The starting design was a nanobody against a bacterial methyltransferase, modelled with its CDR3 loop making most of the contact and CDR1 and CDR2 resting alongside.

Target sequence: MTDRSNGYEAIADRYVAARSAIGSDVVRDWAATLPAGAAIVDIGCGSGWPVATTLTAAGHRVAGIDPSPTLLAAFRRALPHADAACEAVEDSRFFDRRFDAAVAIGLLFLLPETAQATLIARVGQVLKPGGRFLFGAPRIACTWRDTLTGRTSRSLGETAYRGLLADAGLHLSANYRDNGGNDYGMAVAGQGGDAYDRTVS

Starting nanobody: QVQLQESGGGLVQPGGSLRLSCAASGFTIREFLMSWVRQAPGEGREWVSSITPSRGVTYYADSVKGRFTIARDNVKNTLYLLMDSLKSDDTAVYYCARENTMPHAISSWGQGTQVTVSS

In silico complex, binder last:
């Protein structure tokens, strides 16, 4: 695996120029439901704008993970006090921390199906009980070509994501849509009396 | 509800100029990556030019760089392609496209407008 950025490092400047604020209202509204000063991991954080900057402006503590050195350098400039790790999500230790929430916006559908499942399982492991996961993906299973990288992207669809989330101890509890027509799922980690049953190890 | 209507195509001689327009409704073009894409007879679709959300940074395919200009009128909610020094190789149906910023995929197309460059 010579390129762990799914092709985004090679076109990082175009990605930064192409990104808009679309979806920031969903992130802001979702962030308002979190405990004050929540610890949040931004998985595939890119340049930090608009997702991580929106979460930070809402008063939360954001840590970013992205495999693109160019994008993560922009993240560090935008959020100089945030923890940041330049690594693929598949290889991340998630700062050896647990989080009140996680976001994966603009990421899941870049990954092959098995890597999407691995990411969701890892989110289940790093969320505190009752923790929340916001992710972006079409609700209908589909494939398309990424216009910036030329690589294939895919959504597994809501039914498959619900199953992967459940296997990770997460329950899909809400859906959002932004004014660009993008879909978001919101899942909640179990509080449950059987917390040990949710541990896979 | 999202609609893109291209116009301004036609027959032109080599070296000529045209201005294509794309009237958008159901969304604000300033908020999206907007592109022109063309399809010559018997060919696949070829990206021509893009303009980014907000700041309006422009990008061009090498085949049109220096000859074509993408522009945006945010008040009229209209995208333009100003084409100068047209060549026969520019003959194609030209489409206006809205791209999502997440995922980066074309989410809407216009019906297209024909540009024909012939002597």
């Amino acid at each position: 695996m010579t390129d762990r950025s799914n092709g985004y490092e090679a076109i990082a400047d175009r990605y930064v120029a192409a990104r808009s604020a679309i979806g920031s209202d969903v992130v802001r509204d979702w962030a308002a439901t979190l405990p004050a000063g929540a610890a949040i991991v931004d998985i595939g954080c890119g340049s930090g704008w608009p997702v991580a900057t929106t979460l930070t402006a809402a008063g939360h503590r954001v840590a970013g993970i992205d495999p693109s050195p160019t994008l993560l350098a922009a993240f560090r400039r935008a959020l100089p006090h945030a923890d940041a790790a330049c690594e693929a999500v598949e290889d991340s230790r998630f700062f050896d921390r647990r989080f009140d929430a996680a976001v994966a916006i603009g990421l899941l559908f870049l990954l092959p199906e098995t890597a999407q499942a691995t990411l969701i399982a890892r989110v289940g492991q790093v969320l505190k009980p009752g923790g929340r996961f916001l992710f972006g993906a079409p609700r209908i299973a589909c494939t398309w070509r990424d216009t910036l990288t030329g690589r294939t992207s895919r959504s597994l669809g809501e039914t498959a994501y619900r199953g992967l989330l459940a296997d990770a101890g997460l329950h899909l509890s809400a859906n959002y849509r932004d004014n660009g027509g993008n879909d978001y799922g919101m899942a909640v980690a179990g509080q449950g009396g059987d917390a040990y049953d949710r541990t896979v190890s | 509800q999202v609609q893109l209507q291209e116009s301004g195509g036609g027959l032109v001689q080599p070296g000529g100029s045209l201005r294509l327009s794309c009237a958008a409704s159901g969304f604000t073009i300033r908020e999206f990556l907007m592109s022109w894409v063309r399809q010559a007879p018997g060919e696949g679709r070829e990206w021509v030019s893009s303009i980014t959300p907000s700041r309006g940074v422009t990008y061009y395919a090498d085949s049109v760089k220096g000859r074509f200009t993408i522009a945006r009128d945010n008040v009229k909610n209209t995208l333009y392609l100003l084409m100068d020094s047209l060549k026969s190789d520019d003959t194609a149906v030209y489409y206006c496209a809205r791209e999502n910023t997440m995922p980066h995929a074309i989410s809407s197309w216009g019906q297209g407008t024909q540009v024909t460059v012939s002597s």

Numbering runs sequentially along each chain, not by an antibody scheme. In CDR3, binder M102 and P103 sat against a largely hydrophobic target patch including I105, F109 and W144, while binder H104 paired its backbone with that of target T147. CDR1 and CDR2 covered the target helix bearing R14, A17 and A18, plus the loop after it. All structures and all verdicts on binding were computed, not measured. Each variant was built on the best design so far, called the template.

Swapping I to D at position 106 looked like a large downgrade in silico. The isoleucine had only grazed target T147, yet with aspartate the nanobody could not be placed reliably. So slight a contact hardly explains that; perhaps the hydrophobic side chain helped support CDR3 itself.

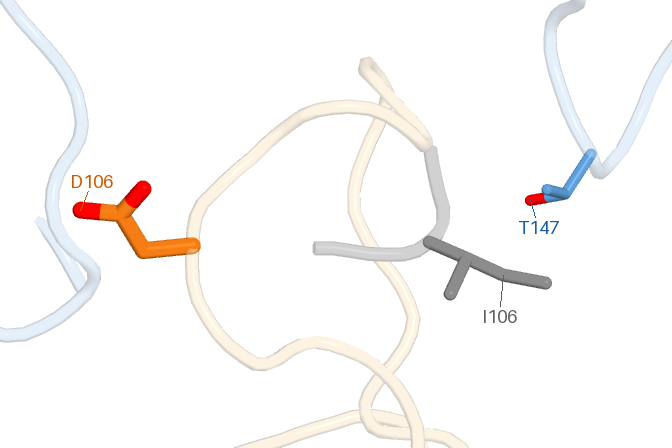
I to D at position 106, laid onto the template's pose near target T147, with the old side chain gray, the new one orange and the target blue. Each close-up shows one of several predicted models, with close polar atoms joined by dashes; the text follows the consensus of the predictions, so the two can differ.

With A to R at position 105, predicted affinity improved, and this variant became the template. Both residues lay against target W144, but a longer side chain can plausibly cover more of an indole ring. Nearby, binder M102 took over the contact with target R19 from binder T101, while losing target F109 and a backbone hydrogen bond to target N182.

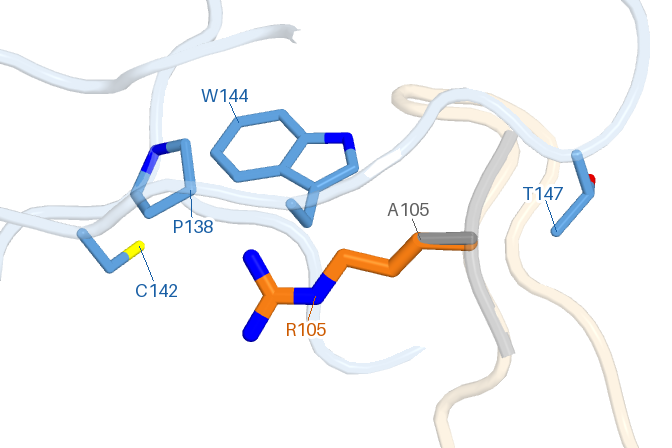
A to R at position 105, with target P138, C142, W144 and T147.

When N to D at position 100 was combined with M to G at position 102, the nanobody was predicted to bind far worse. Binder N100 had hydrogen-bonded to target N182, and M102 had touched target Y15, R19, I105 and G106. The variant had no dependable pose. Glycine removes packing bulk and aspartate removes a hydrogen-bond donor, so either swap could have been responsible.

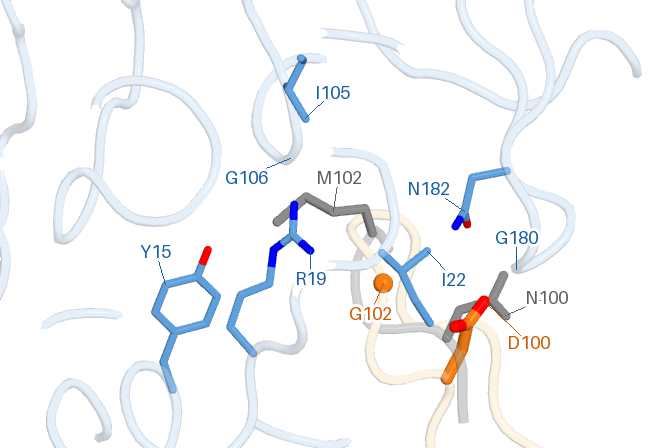
N to D at position 100 and M to G at position 102, with target Y15, R19, I22, I105, G106, G180 and N182.

The modelled grip of the variant with M to L at position 102 neither tightened nor loosened appreciably, so methionine stayed. Leucine kept target R19 and I105 and traded Y15 and G106 for N182. Another hydrophobic side chain of similar size apparently served about as well.

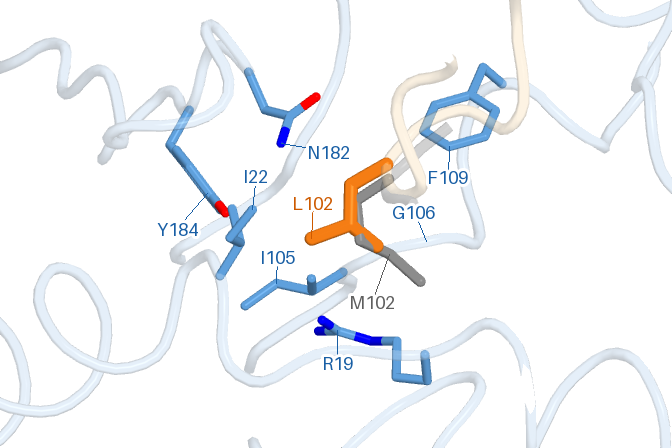
M to L at position 102, with target R19, I22, I105, G106, F109, N182 and Y184.

P to A at position 103 was expected to improve binding and was carried forward. Alanine still met target F109 and W144, and it added a backbone hydrogen bond to W144. Proline has no amide hydrogen and restricts the backbone, so removing it may have allowed that bond. Binder M102 also gained target F109, G136 and N182 while leaving R19, and binder R98 lost its hydrogen bond to the backbone of target G180.

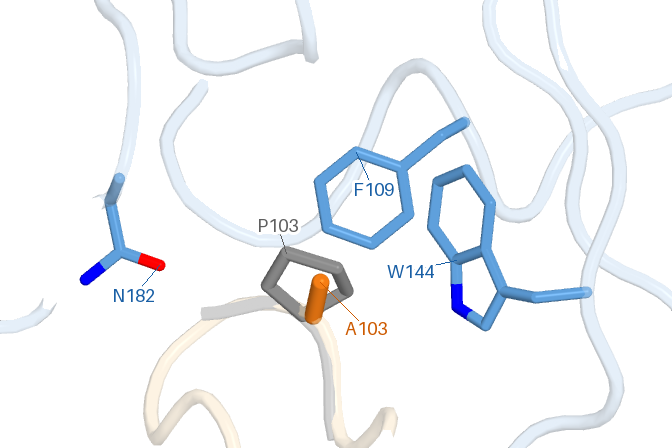
P to A at position 103, with target F109, W144 and N182.

For H to M at position 104, computed binding was essentially unchanged, and the template kept histidine. Methionine preserved the backbone pairing with target T147 and the contact with L148, dropped a further hydrogen bond to T147, and exchanged target Y8 for Y15 and D146. Binder T101 picked up target A18 and hydrogen bonds to S20. The imidazole ring itself seemed dispensable.

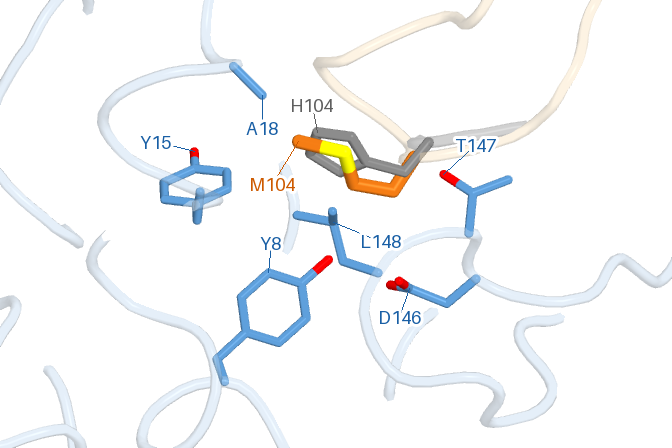
H to M at position 104, with target Y8, Y15, A18, D146, T147 and L148.

Checked in silico, R to M at position 105 looked like a wash, and arginine remained. Methionine leaned on target W144 just as arginine had. That suggested arginine's advantage over alanine came from its length more than its charge.

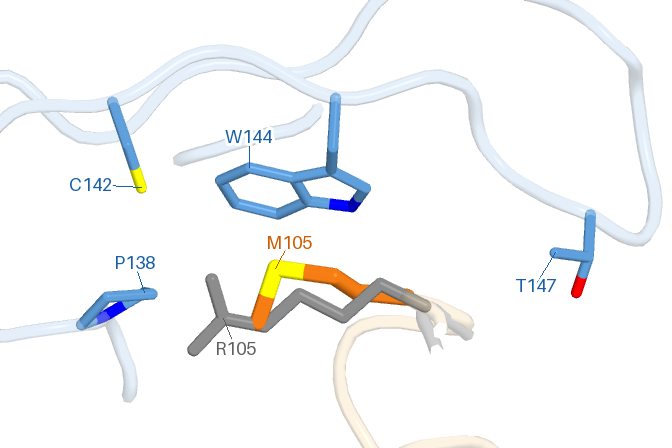
R to M at position 105, with target P138, C142, W144 and T147.

After H to E at position 104, predicted affinity fell far below the template's. Histidine had rested against target Y8 and L148 and bonded through its backbone to T147, whereas the glutamate variant gave no trustworthy pose. Since methionine was tolerated, the likely problem was a negative charge beside those largely nonpolar residues and the acidic target D146.

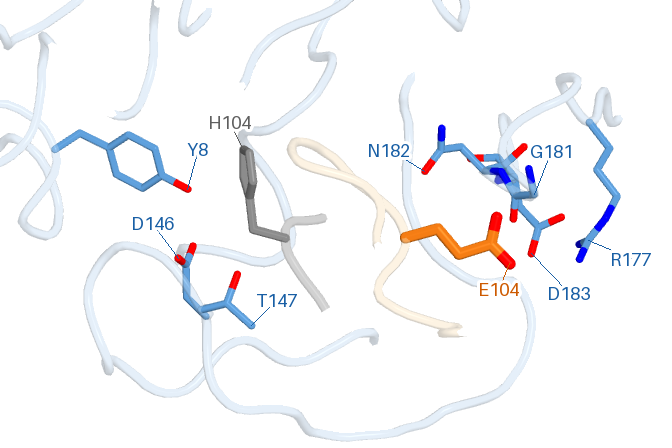
H to E at position 104, laid onto the template's pose, with target residues including Y8, D146 and T147.

Once R to E at position 98 was made, the nanobody was predicted to bind much worse. Arginine had only brushed target G180 in this template, glutamate made no consistent contact, and binder T101 gained a hydrogen bond to target S20. Those changes do not account for the loss. Reversing the charge at the base of CDR3 may have disturbed the loop's shape or its electrostatic fit to the target.

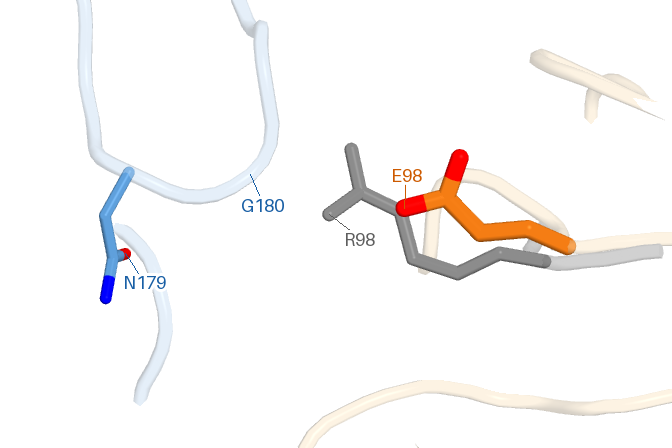
R to E at position 98, with target N179 and G180.

With R to T at position 98 and E to H at position 99, the modelled grip loosened, and neither swap was kept. Threonine lost arginine's light touch on target G180, while histidine touched and hydrogen-bonded to target T147 as glutamate had. A supporting role for R98 would fit, although the two swaps were not tested separately.

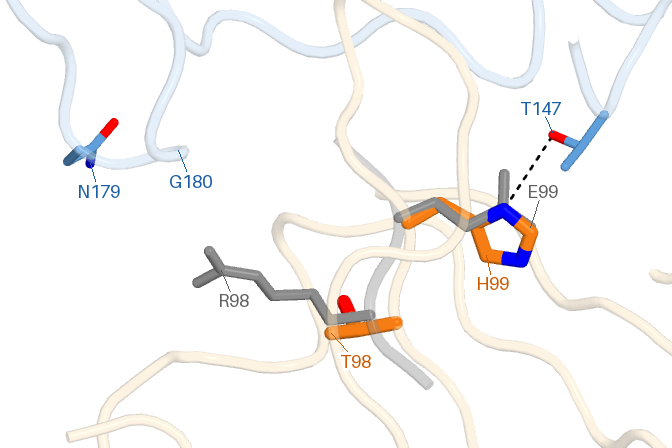
R to T at position 98 and E to H at position 99, with target T147, N179 and G180.

L to V at position 33 was expected to strengthen binding and joined the template. This CDR1 residue sat against target A18 before and after, so the contacts offered no explanation. Possibly the shorter, beta-branched valine fitted more comfortably against the helix.

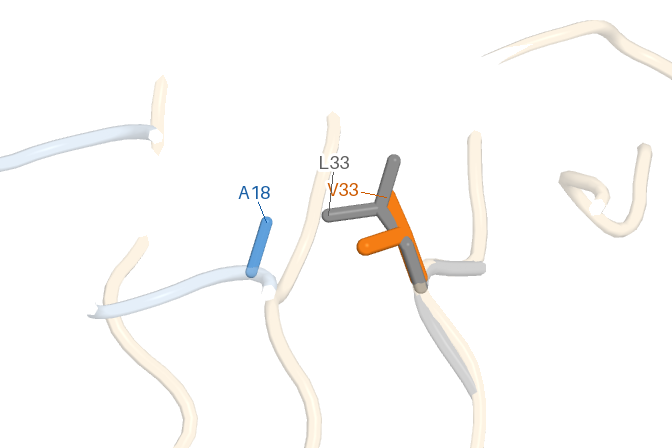
L to V at position 33, with target A18.

For the variant combining T to M at position 52 with A to Y at position 103, computed binding improved, and both swaps were carried forward. In CDR2, methionine kept target A17 and A18 and extended to R14. Tyrosine retained target F109, W144 and the backbone bond to W144, reached A137, P138 and N182, and hydrogen-bonded to the backbone of D183. Elsewhere, binder E31 gained target I22 and binder H104 lost target Y8. An aromatic ring with a polar tip seemed well suited to this mixed surface, but either swap could have supplied the gain.

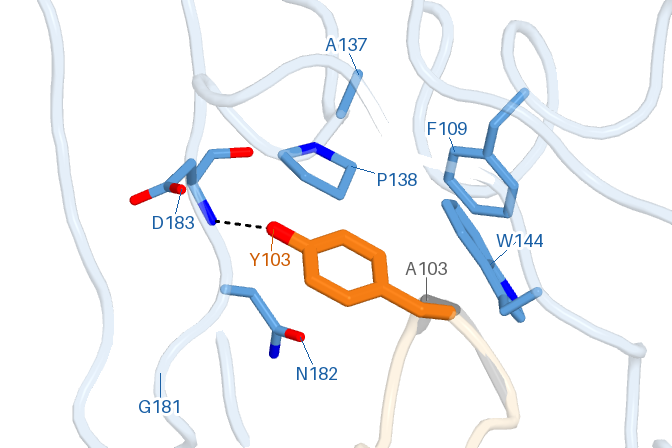
A to Y at position 103, with target F109, A137, P138, W144, G181, N182 and D183.

M to W at position 102 came out about even in silico and was not adopted. Tryptophan held on to target I105 and N182 but exchanged G106, F109, G136 and Y184 for R19, P50, V51 and a hydrogen bond to the backbone of I22. Binder H104 gained a hydrogen bond to target R19, while binder T101 lost one to target N182. The gains and losses presumably cancelled.

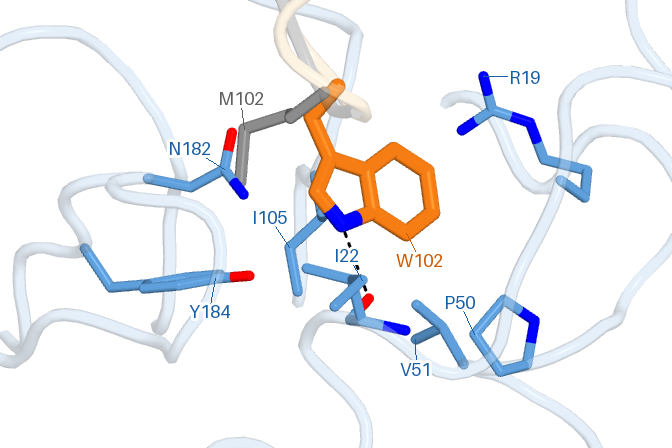
M to W at position 102, with target R19, I22, P50, V51, I105, N182 and Y184.

With T to V at position 101, predicted affinity stayed near the template's, so threonine was kept. The similarly shaped valine still touched target I22, moved from S20 to R19, and lost the hydrogen bond to N182. The hydroxyl therefore appeared to bring little net benefit.

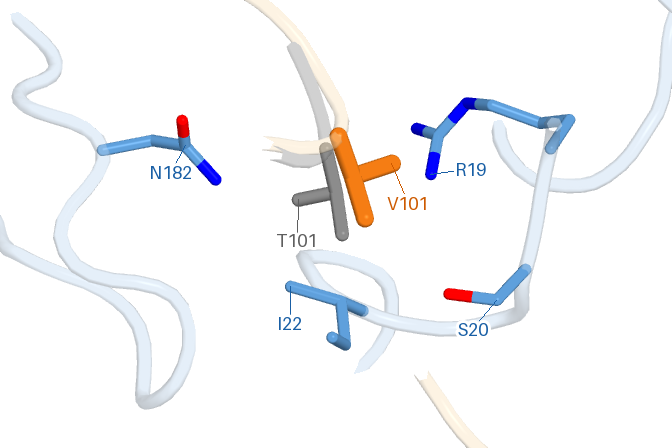
T to V at position 101, with target R19, S20, I22 and N182.

When R to Y at position 98 and Y to A at position 103 were made together, the nanobody was predicted to bind worse, and the template stood. Binder Y98 found no stable partner on the target. A103 kept target F109, W144 and the backbone bond to W144 but gave up A137, P138, N182 and D183, and binder T101 lost target I22 and its bond to N182. Removing the ring at 103 was a plausible cause, but so was replacing R98.

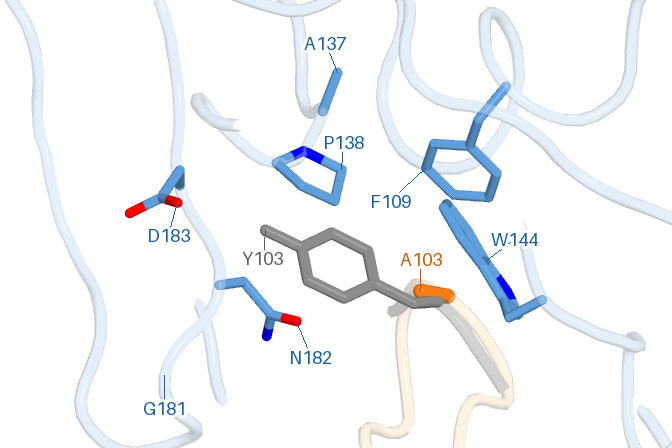
Y to A at position 103, with target F109, A137, P138, W144, G181, N182 and D183.

The best design overall carried V33, M52, Y103 and R105. It was predicted to bind far better than the start, and its interface was modelled with confidence.

Final nanobody: QVQLQESGGGLVQPGGSLRLSCAASGFTIREFVMSWVRQAPGEGREWVSSIMPSRGVTYYADSVKGRFTIARDNVKNTLYLLMDSLKSDDTAVYYCARENTMYHRISSWGQGTQVTVSS

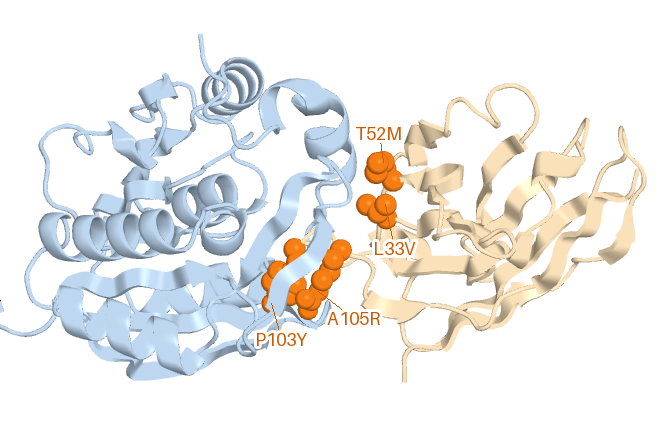
The final complex, with the target pale blue, the binder pale orange and the side chains that differ from the start as orange spheres.

For this target, the predictions favored an interface carried by binder positions 102 to 105. Position 102 suited a sizeable hydrophobic residue against target I105, with methionine, leucine and tryptophan about equal. Position 103 did better with a backbone able to hydrogen-bond to target W144, and the best design put tyrosine there, reaching target P138 and D183. Position 104 accepted histidine or methionine while pairing with the backbone of target T147, and 105 preferred a long side chain, charged or not, against target W144. On the target helix, valine was favored over leucine at binder position 33, while methionine at 52 was part of a gain shared with Y103.

The predictions argued against acidic residues at binder positions 98, 104 and 106, and against combining aspartate at 100 with glycine at 102. They also favored keeping binder R98 and I106: both made only marginal contact with the target, yet every variant that replaced either was predicted to bind worse.